Shaping a minibinder against ribosomal RNA methyltransferase H

The starting design is a helical minibinder of 94 residues, and the prediction cannot say with confidence how it sits on its target, bacterial ribosomal RNA large subunit methyltransferase H. Every structure and every effect on binding described here comes from computation, not experiment.

Target sequence: MRIEVFWIGKTRLPGVAALTEEYSLRLNRYCEFHGVEARSGRKKGDRASEEENIMVRSENSFRVAMDPAGKQWSSPEFAQFLQRLRDRGQRTISFCIGGADGFSKGFLDRADLLLSLSPLTLPHELARVVLLEQLYRAFTMLANHPYPR

Starting design: SDEELEEAVKELIEELKKRGYDVDPEKLLEALRKAGVPPEILRDLIKAIKEGNVIEMFRALVQINVSFADAGDKEAQAKAEPFFQAVRDIILSN

Folding the sequences together gives this model.
């Protein structure tokens, strides 16, 4: 199973860059993991162009948009969600993290699932690392309890 | 243990106060108990704050955030918000 994480905006925090790389290495032991900064071939600050970039790149994926109004799951529930998608043959899951202003309604309406990382107000760079930690926890849970189905 | 958590919270509150952040120790302790946050993660955070180790501050903060998300207790989450804001501010100022 392929896991993609798309984020809008340049990584500005050195701690976020380092942890993103560390989680990428850890996650690649469990799945085919790719972290991708969504960039427009156009001027900076164009949310619609950045969202279009994500939409095109995730065209054949199960698309999860990170949003404060999304579902809130425990780590076991999140692990079971990933297991259900894997069991039904889902090839790619794409997690999408918006910029400072979040995603447009049009983008959210086209997502297959809205997910909330936390009730806590987090800058989008911190939200990325929370997602990566949650993914890592979920995969380690699935590896430790492969039975029963 | 609960005693270890209470001791860690006391030390954390002192470090935050030194940096100009006034977080209610009783509200934070109650929230951390409900979220099941291990005292050792708070100890890691305190050490990272003292050392100015931004990567380890962020790692500890993320782990604490995941514990609150797992517990799903919205009241506990609200009680912890001033703590999360203080740590975020410290991280972003480094």
């Amino acid at each position: 199973m392929r896991i993609e994480v798309f984020w809008i905006g340049k990584t500005r925090l050195p701690g976020v860059a380092a942890l993103t790389e560390e989680y990428s290495l850890r996650l690649n032991r469990y799945c085919e993991f790719h972290g991708v900064e969504a960039r427009s071939g156009r001027k900076k600050g164009d949310r619609a162009s950045e969202e279009e970039n994500i939409m095109v790149r995730s065209e054949n994926s199960f698309r999860v948009a990170m949003d404060p109004a999304g579902k809130q799951w425990s780590s076991p529930e999140f692990a079971q969600f990933l297991q259900r998608l894997r069991d039904r043959g889902q090839r790619t899951i794409s997690f999408c993290i918006g910029g400072a202003d979040g995603f447009s309604k049009g983008f959210l309406d086209r997502a297959d699932l809205l997910l909330s990382l936390s009730p806590l107000t987090l800058p989008h760079e911190l939200a990325r690392v929370v997602l990566l930690e949650q993914l890592y926890r979920a995969f380690t849970m699935l590896a430790n309890h492969p039975y029963p189905r | 243990s609960d005693e270890e958590l209470e001791e860690a919270v006391k030390e954390l509150i002192e470090e935050l106060k030194k940096r100009g952040y006034d977080v209610d120790p009783e509200k934070l302790l109650e929230a951390l108990r409900k979220a099941g946050v291990p005292p050792e993660i708070l100890r890691d955070l305190i050490k990272a704050i003292k050392e100015g180790n931004v990567i380890e501050m962020f790692r500890a903060l993320v782990q604490i955030n995941v514990s609150f998300a797992d517990a799903g207790d919205k009241e506990a989450q609200a009680k912890a918000e001033p703590f999360f804001q203080a740590v975020r501010d410290i991280i972003l100022s480094n």

Each variant is built on the working design, the best so far, and compared with it. All mutations are in the binder.

The first variant changes R to E at position 59, in helix 4. According to the prediction, it binds worse than the start, so R59 stays. Neither version can be placed reliably, so contacts cannot explain why.

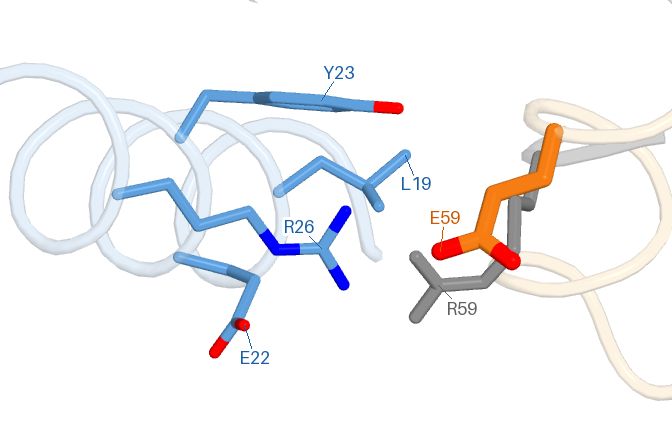
R to E at position 59, with the old side chain in gray, the new one in orange, and target L19, E22, Y23 and R26 in blue. Throughout, dashed lines are the polar contacts of just the one model drawn; the description keeps to bonds found in a majority of the models.

Next come V to E at position 66, in helix 4, and Q to K at position 77, in helix 5. Taken together, they appear to disfavor predicted binding and are dropped. The placement is still uncertain, and neither mutation can be singled out.

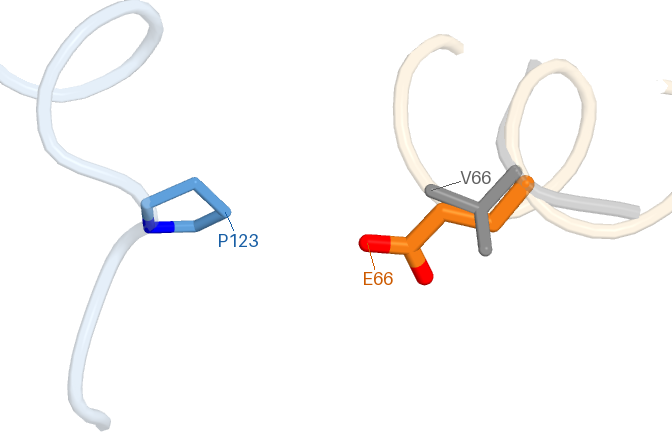
V to E at position 66 near target P123, with the old binder laid onto the new pose.

Another variant changes Q's smaller, greasier counterpart in helix 4: V to Q at position 54. With this mutation, recognition of the target is expected to improve, and it enters the working design. The binder now has a defined pose, with Q54 hydrogen bonding to the backbone of target G15. Valine's side chain cannot make that bond, which may help locate the helix.

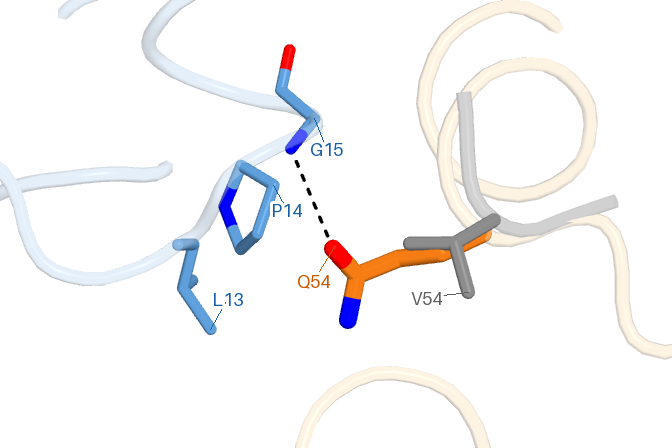
V to Q at position 54, with target L13, P14 and G15.

L to M at position 92 alters a helix 5 residue resting against target L13. The computed verdict is no real gain or loss, so L92 stays. Methionine meets the same residue, and one greasy side chain probably serves as well as the other.

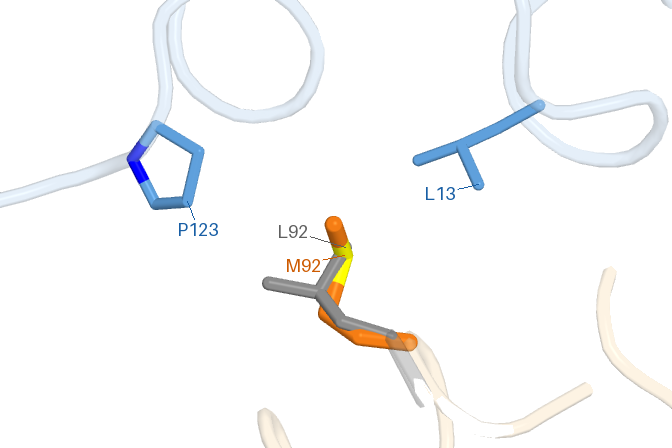
L to M at position 92, with target L13 and P123.

A to I at position 69 enlarges a helix 4 residue that only grazes target S74. What this does is boost predicted binding, and it is kept. Isoleucine lies against target L117 and S118, likely filling space that alanine cannot reach.

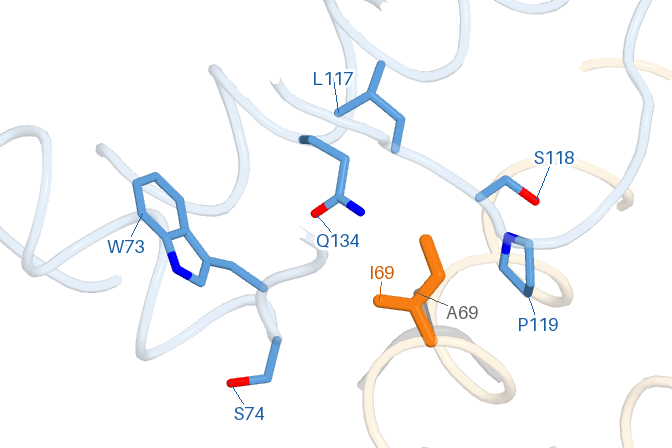
A to I at position 69, with target S74, L117, S118 and Q134.

Q to M at position 77 replaces a residue that leans on target P119. The prediction is a probable wash, and Q77 remains. Methionine reaches target L120 as well, but the extra contact brings no evident benefit.

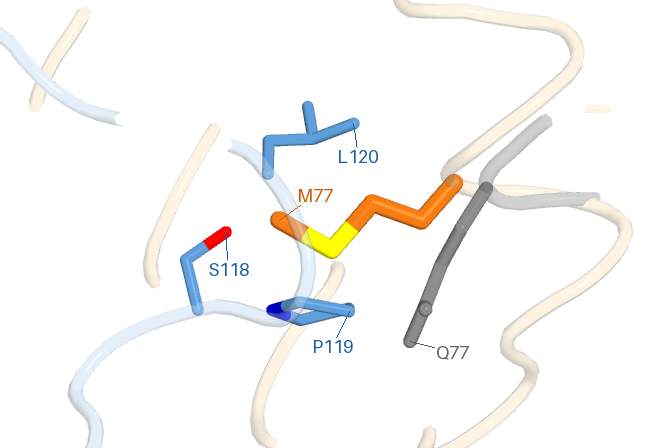
Q to M at position 77, with target S118, P119 and L120.

D to E at position 70 comes with E to D at position 81. In helix 4, D70 hydrogen bonds to the backbone and side chain of target S75, while E81, in helix 5, rests on target L120. The variant is predicted to bind worse and is set aside. E70 touches target S74 and still bonds to S75, though no longer to its backbone, and D81 merely brushes target T121. Both charges are preserved, so side chain length probably matters at one or both sites.

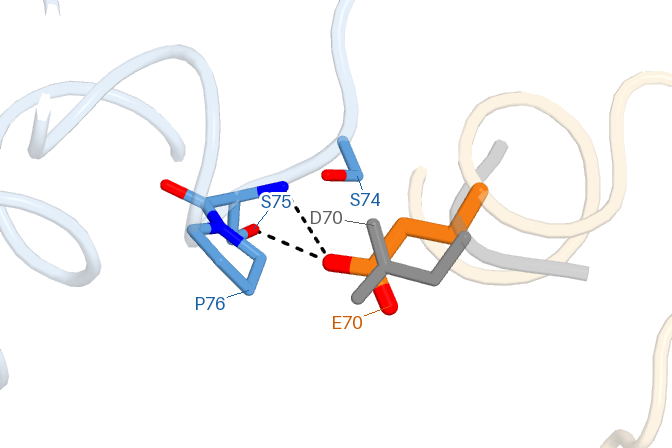
D to E at position 70, with target S74, S75 and P76.

The next pair is Q to L at position 63 and V to S at position 66, both in helix 4. Q63 skims target E133, R137, Y147 and R149, and V66 sits against R137. Together they appear neutral for predicted binding, and neither is kept. L63 settles on target Y147, S66 hydrogen bonds to target Q134 and R137, and binder I69 gains contact with target S74 and Q134. The new bonds may only repay the cost of displacing water.

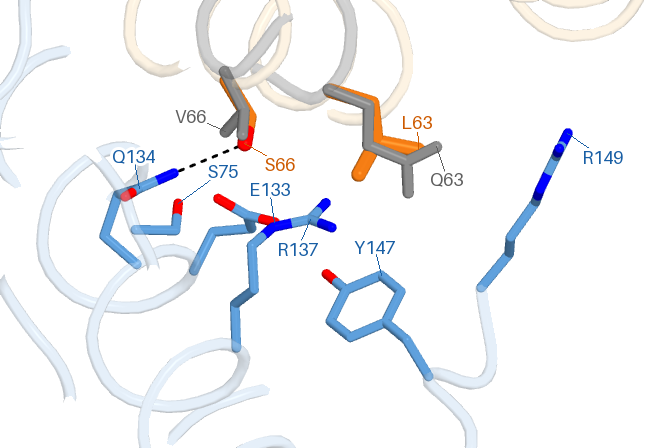
V to S at position 66 and Q to L at position 63, with target Q134, R137, Y147 and R149.

V to F at position 62 changes a helix 4 residue nestled against V129, V130 and E133 on a target helix. Should it be made, recognition is expected to deteriorate sharply, so V62 stays. The binder no longer has a reliable placement, suggesting that the ring is too large for this spot.

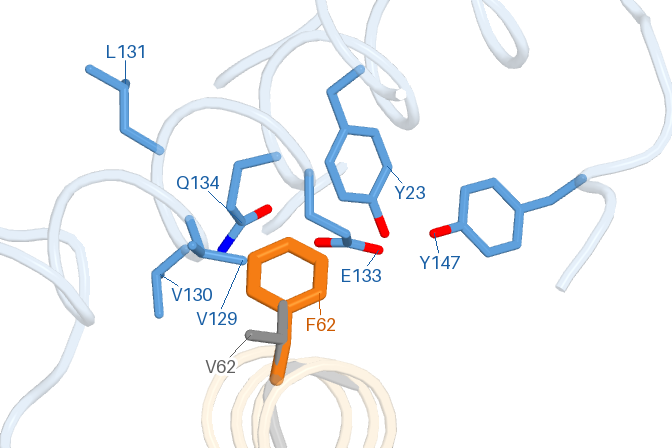
V to F at position 62, laid onto the earlier design's pose, with target Y23, V129, V130 and E133.

V to G at position 66 removes the side chain lying against target R137. This one is a keeper, predicted to bind better. G66 lightly touches target S75, E133, Q134 and R137. Binder I69 gains contact with target S74 and a backbone-to-backbone hydrogen bond with S75, and binder R59 meets target L19. In exchange, binder Q54 loses its bond to target G15, and binder I55 and V62 lose touch with target L19 and V130, respectively. Glycine usually destabilizes a helix, but here it may let this one settle closer to target S75.

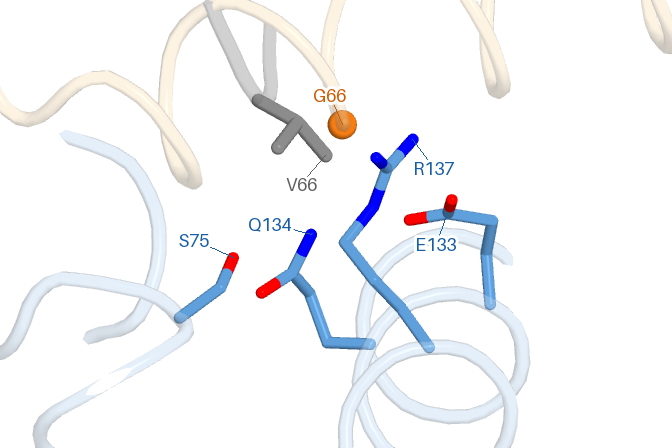
V to G at position 66, with target S75, E133, Q134 and R137.

L to R at position 92 puts a charge where leucine meets target L13. According to the prediction, binding is about the same, and L92 is retained. Arginine only grazes target P123, while binder Q54 regains its bond to target G15. As with methionine, the result suggests a tolerant position.

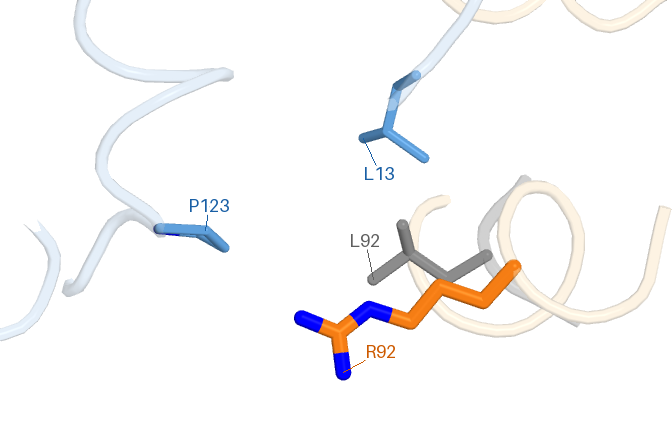
L to R at position 92, with target L13 and P123.

E to Y at position 40, in helix 3, is paired with R to W at position 59. E40 touches target R149, while R59 rests on target L19 and forms a salt bridge with E22, close to the like charge of R26. Together the mutations appear to disfavor predicted binding strongly, and both are dropped. Y40 still touches target R149, and W59 spreads over target L19, E22, Y23 and R26. Binder Q54 regains its hydrogen bond, but Q63 loses target R149. The missing salt bridge is a plausible cause, consistent with the earlier glutamate at 59, though the tyrosine could also contribute.

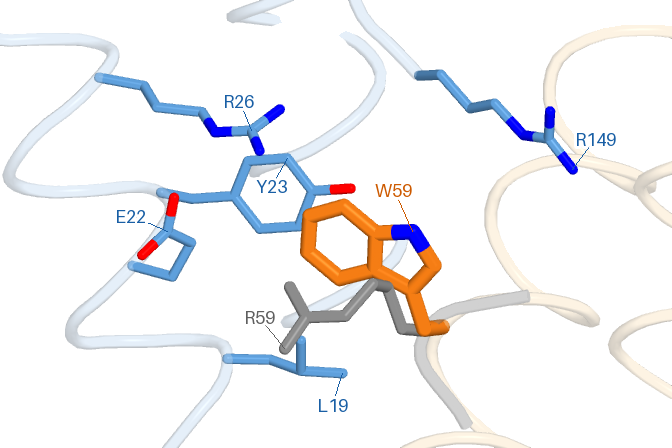
R to W at position 59, with target L19, E22, Y23 and R26.

F to H at position 58 alters a helix 4 ring lying across target G15, V16, L19 and L126. Its effect is to reduce predicted binding greatly, and it is discarded. The pose becomes uncertain, probably because polar histidine suits this hydrophobic patch poorly.

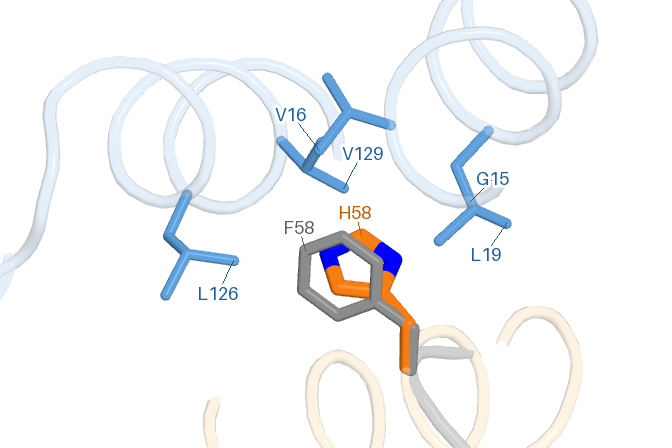
F to H at position 58, laid onto the earlier design's pose, with target G15, V16, L19 and L126.

D to N at position 70 removes a charge. In the working design, D70 touches target S75 and R137, bonding to the former through its own backbone and forming a salt bridge with the latter. The computed result is a probable improvement, and N70 is adopted. It keeps everything but the salt bridge, and the backbone of binder G66 gains a hydrogen bond to target Q134. A better seated helix may outweigh the lost charge pair.

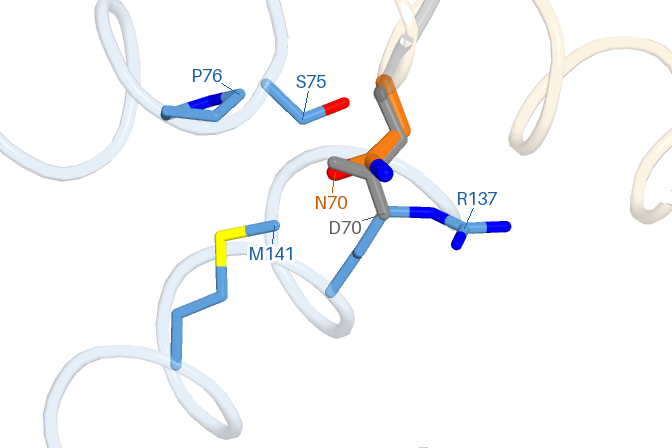
D to N at position 70, with target S75, P76, R137 and M141.

I to V at position 55 and F to L at position 58 trim two helix 4 residues. I55 contacts target G15 and A18, and F58 covers target G15, V16, L19 and L126. With both made, recognition is expected to improve, and they carry forward. The smaller side chains keep the same partners, and binder G66 loses its bond to target Q134, so the contacts do not explain the gain.

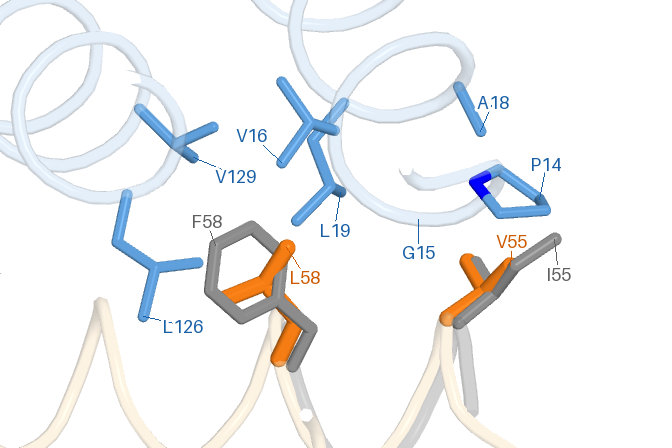
F to L at position 58 and I to V at position 55, with target G15, V16, A18, L19 and L126.

L to Y at position 61 comes with S to D at position 67, both in helix 4. L61 has no consistent target contact, and S67 just brushes target R137. The pair is a keeper, with better predicted binding. D67 forms salt bridges with target R137 and R149, while Y61 skims target L122 and V130. Binder P38 replaces E40 against target R149, L58 trades target L126 for V129, R88 gains target L122, and Q77 leaves target P119. The salt bridges are an appealing explanation, but neither mutation is tested alone.

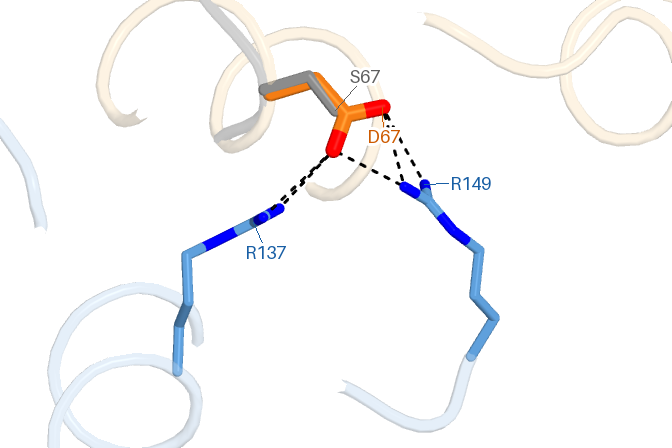
S to D at position 67, with target R137 and R149.

That variant is the best overall, with a confidently modelled interface and far better predicted binding than the start. It carries the new residues Q54, V55, L58, Y61, G66, D67, I69 and N70, all in helix 4.

Final design: SDEELEEAVKELIEELKKRGYDVDPEKLLEALRKAGVPPEILRDLIKAIKEGNQVEMLRAYVQINGDFINAGDKEAQAKAEPFFQAVRDIILSN

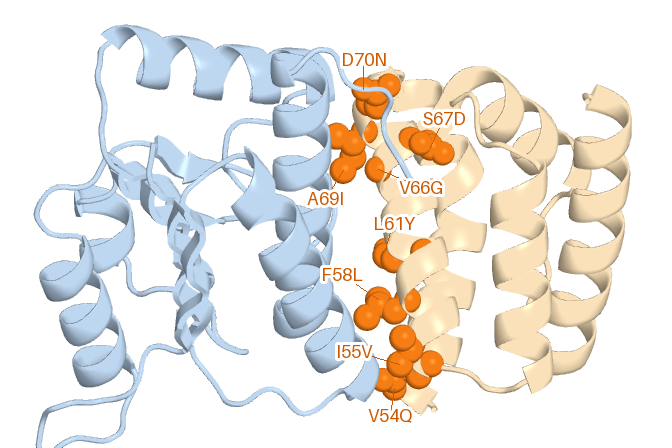
The final complex, with the target in pale blue, the binder in pale orange, and side chains that differ from the start as orange spheres.

For this target, the predictions favor an interface carried by binder helix 4. At one end, they favor a hydrogen bonding side chain at 54 for the backbone of target G15, modest hydrophobic residues at 55 and 58, and a compact valine at 62 against target Y23, V129, V130 and E133. Charges pair up along the helix, with arginine at 59 facing target E22, and aspartate at 67, introduced alongside tyrosine at 61, facing target R137 and R149. Toward the other end, they favor glycine at 66, isoleucine at 69 reaching target L117, and neutral asparagine at 70 beside target S75.

Helix 5 adds supporting contacts, though the single mutations at 77 and 92 make little predicted difference. The clearest things to avoid are a bulky ring at 62, a polar ring at 58 and an acid at 59. The predictions also disfavor three pairs whose members are not tested separately: Y40 with W59, E66 with K77, and E70 with D81.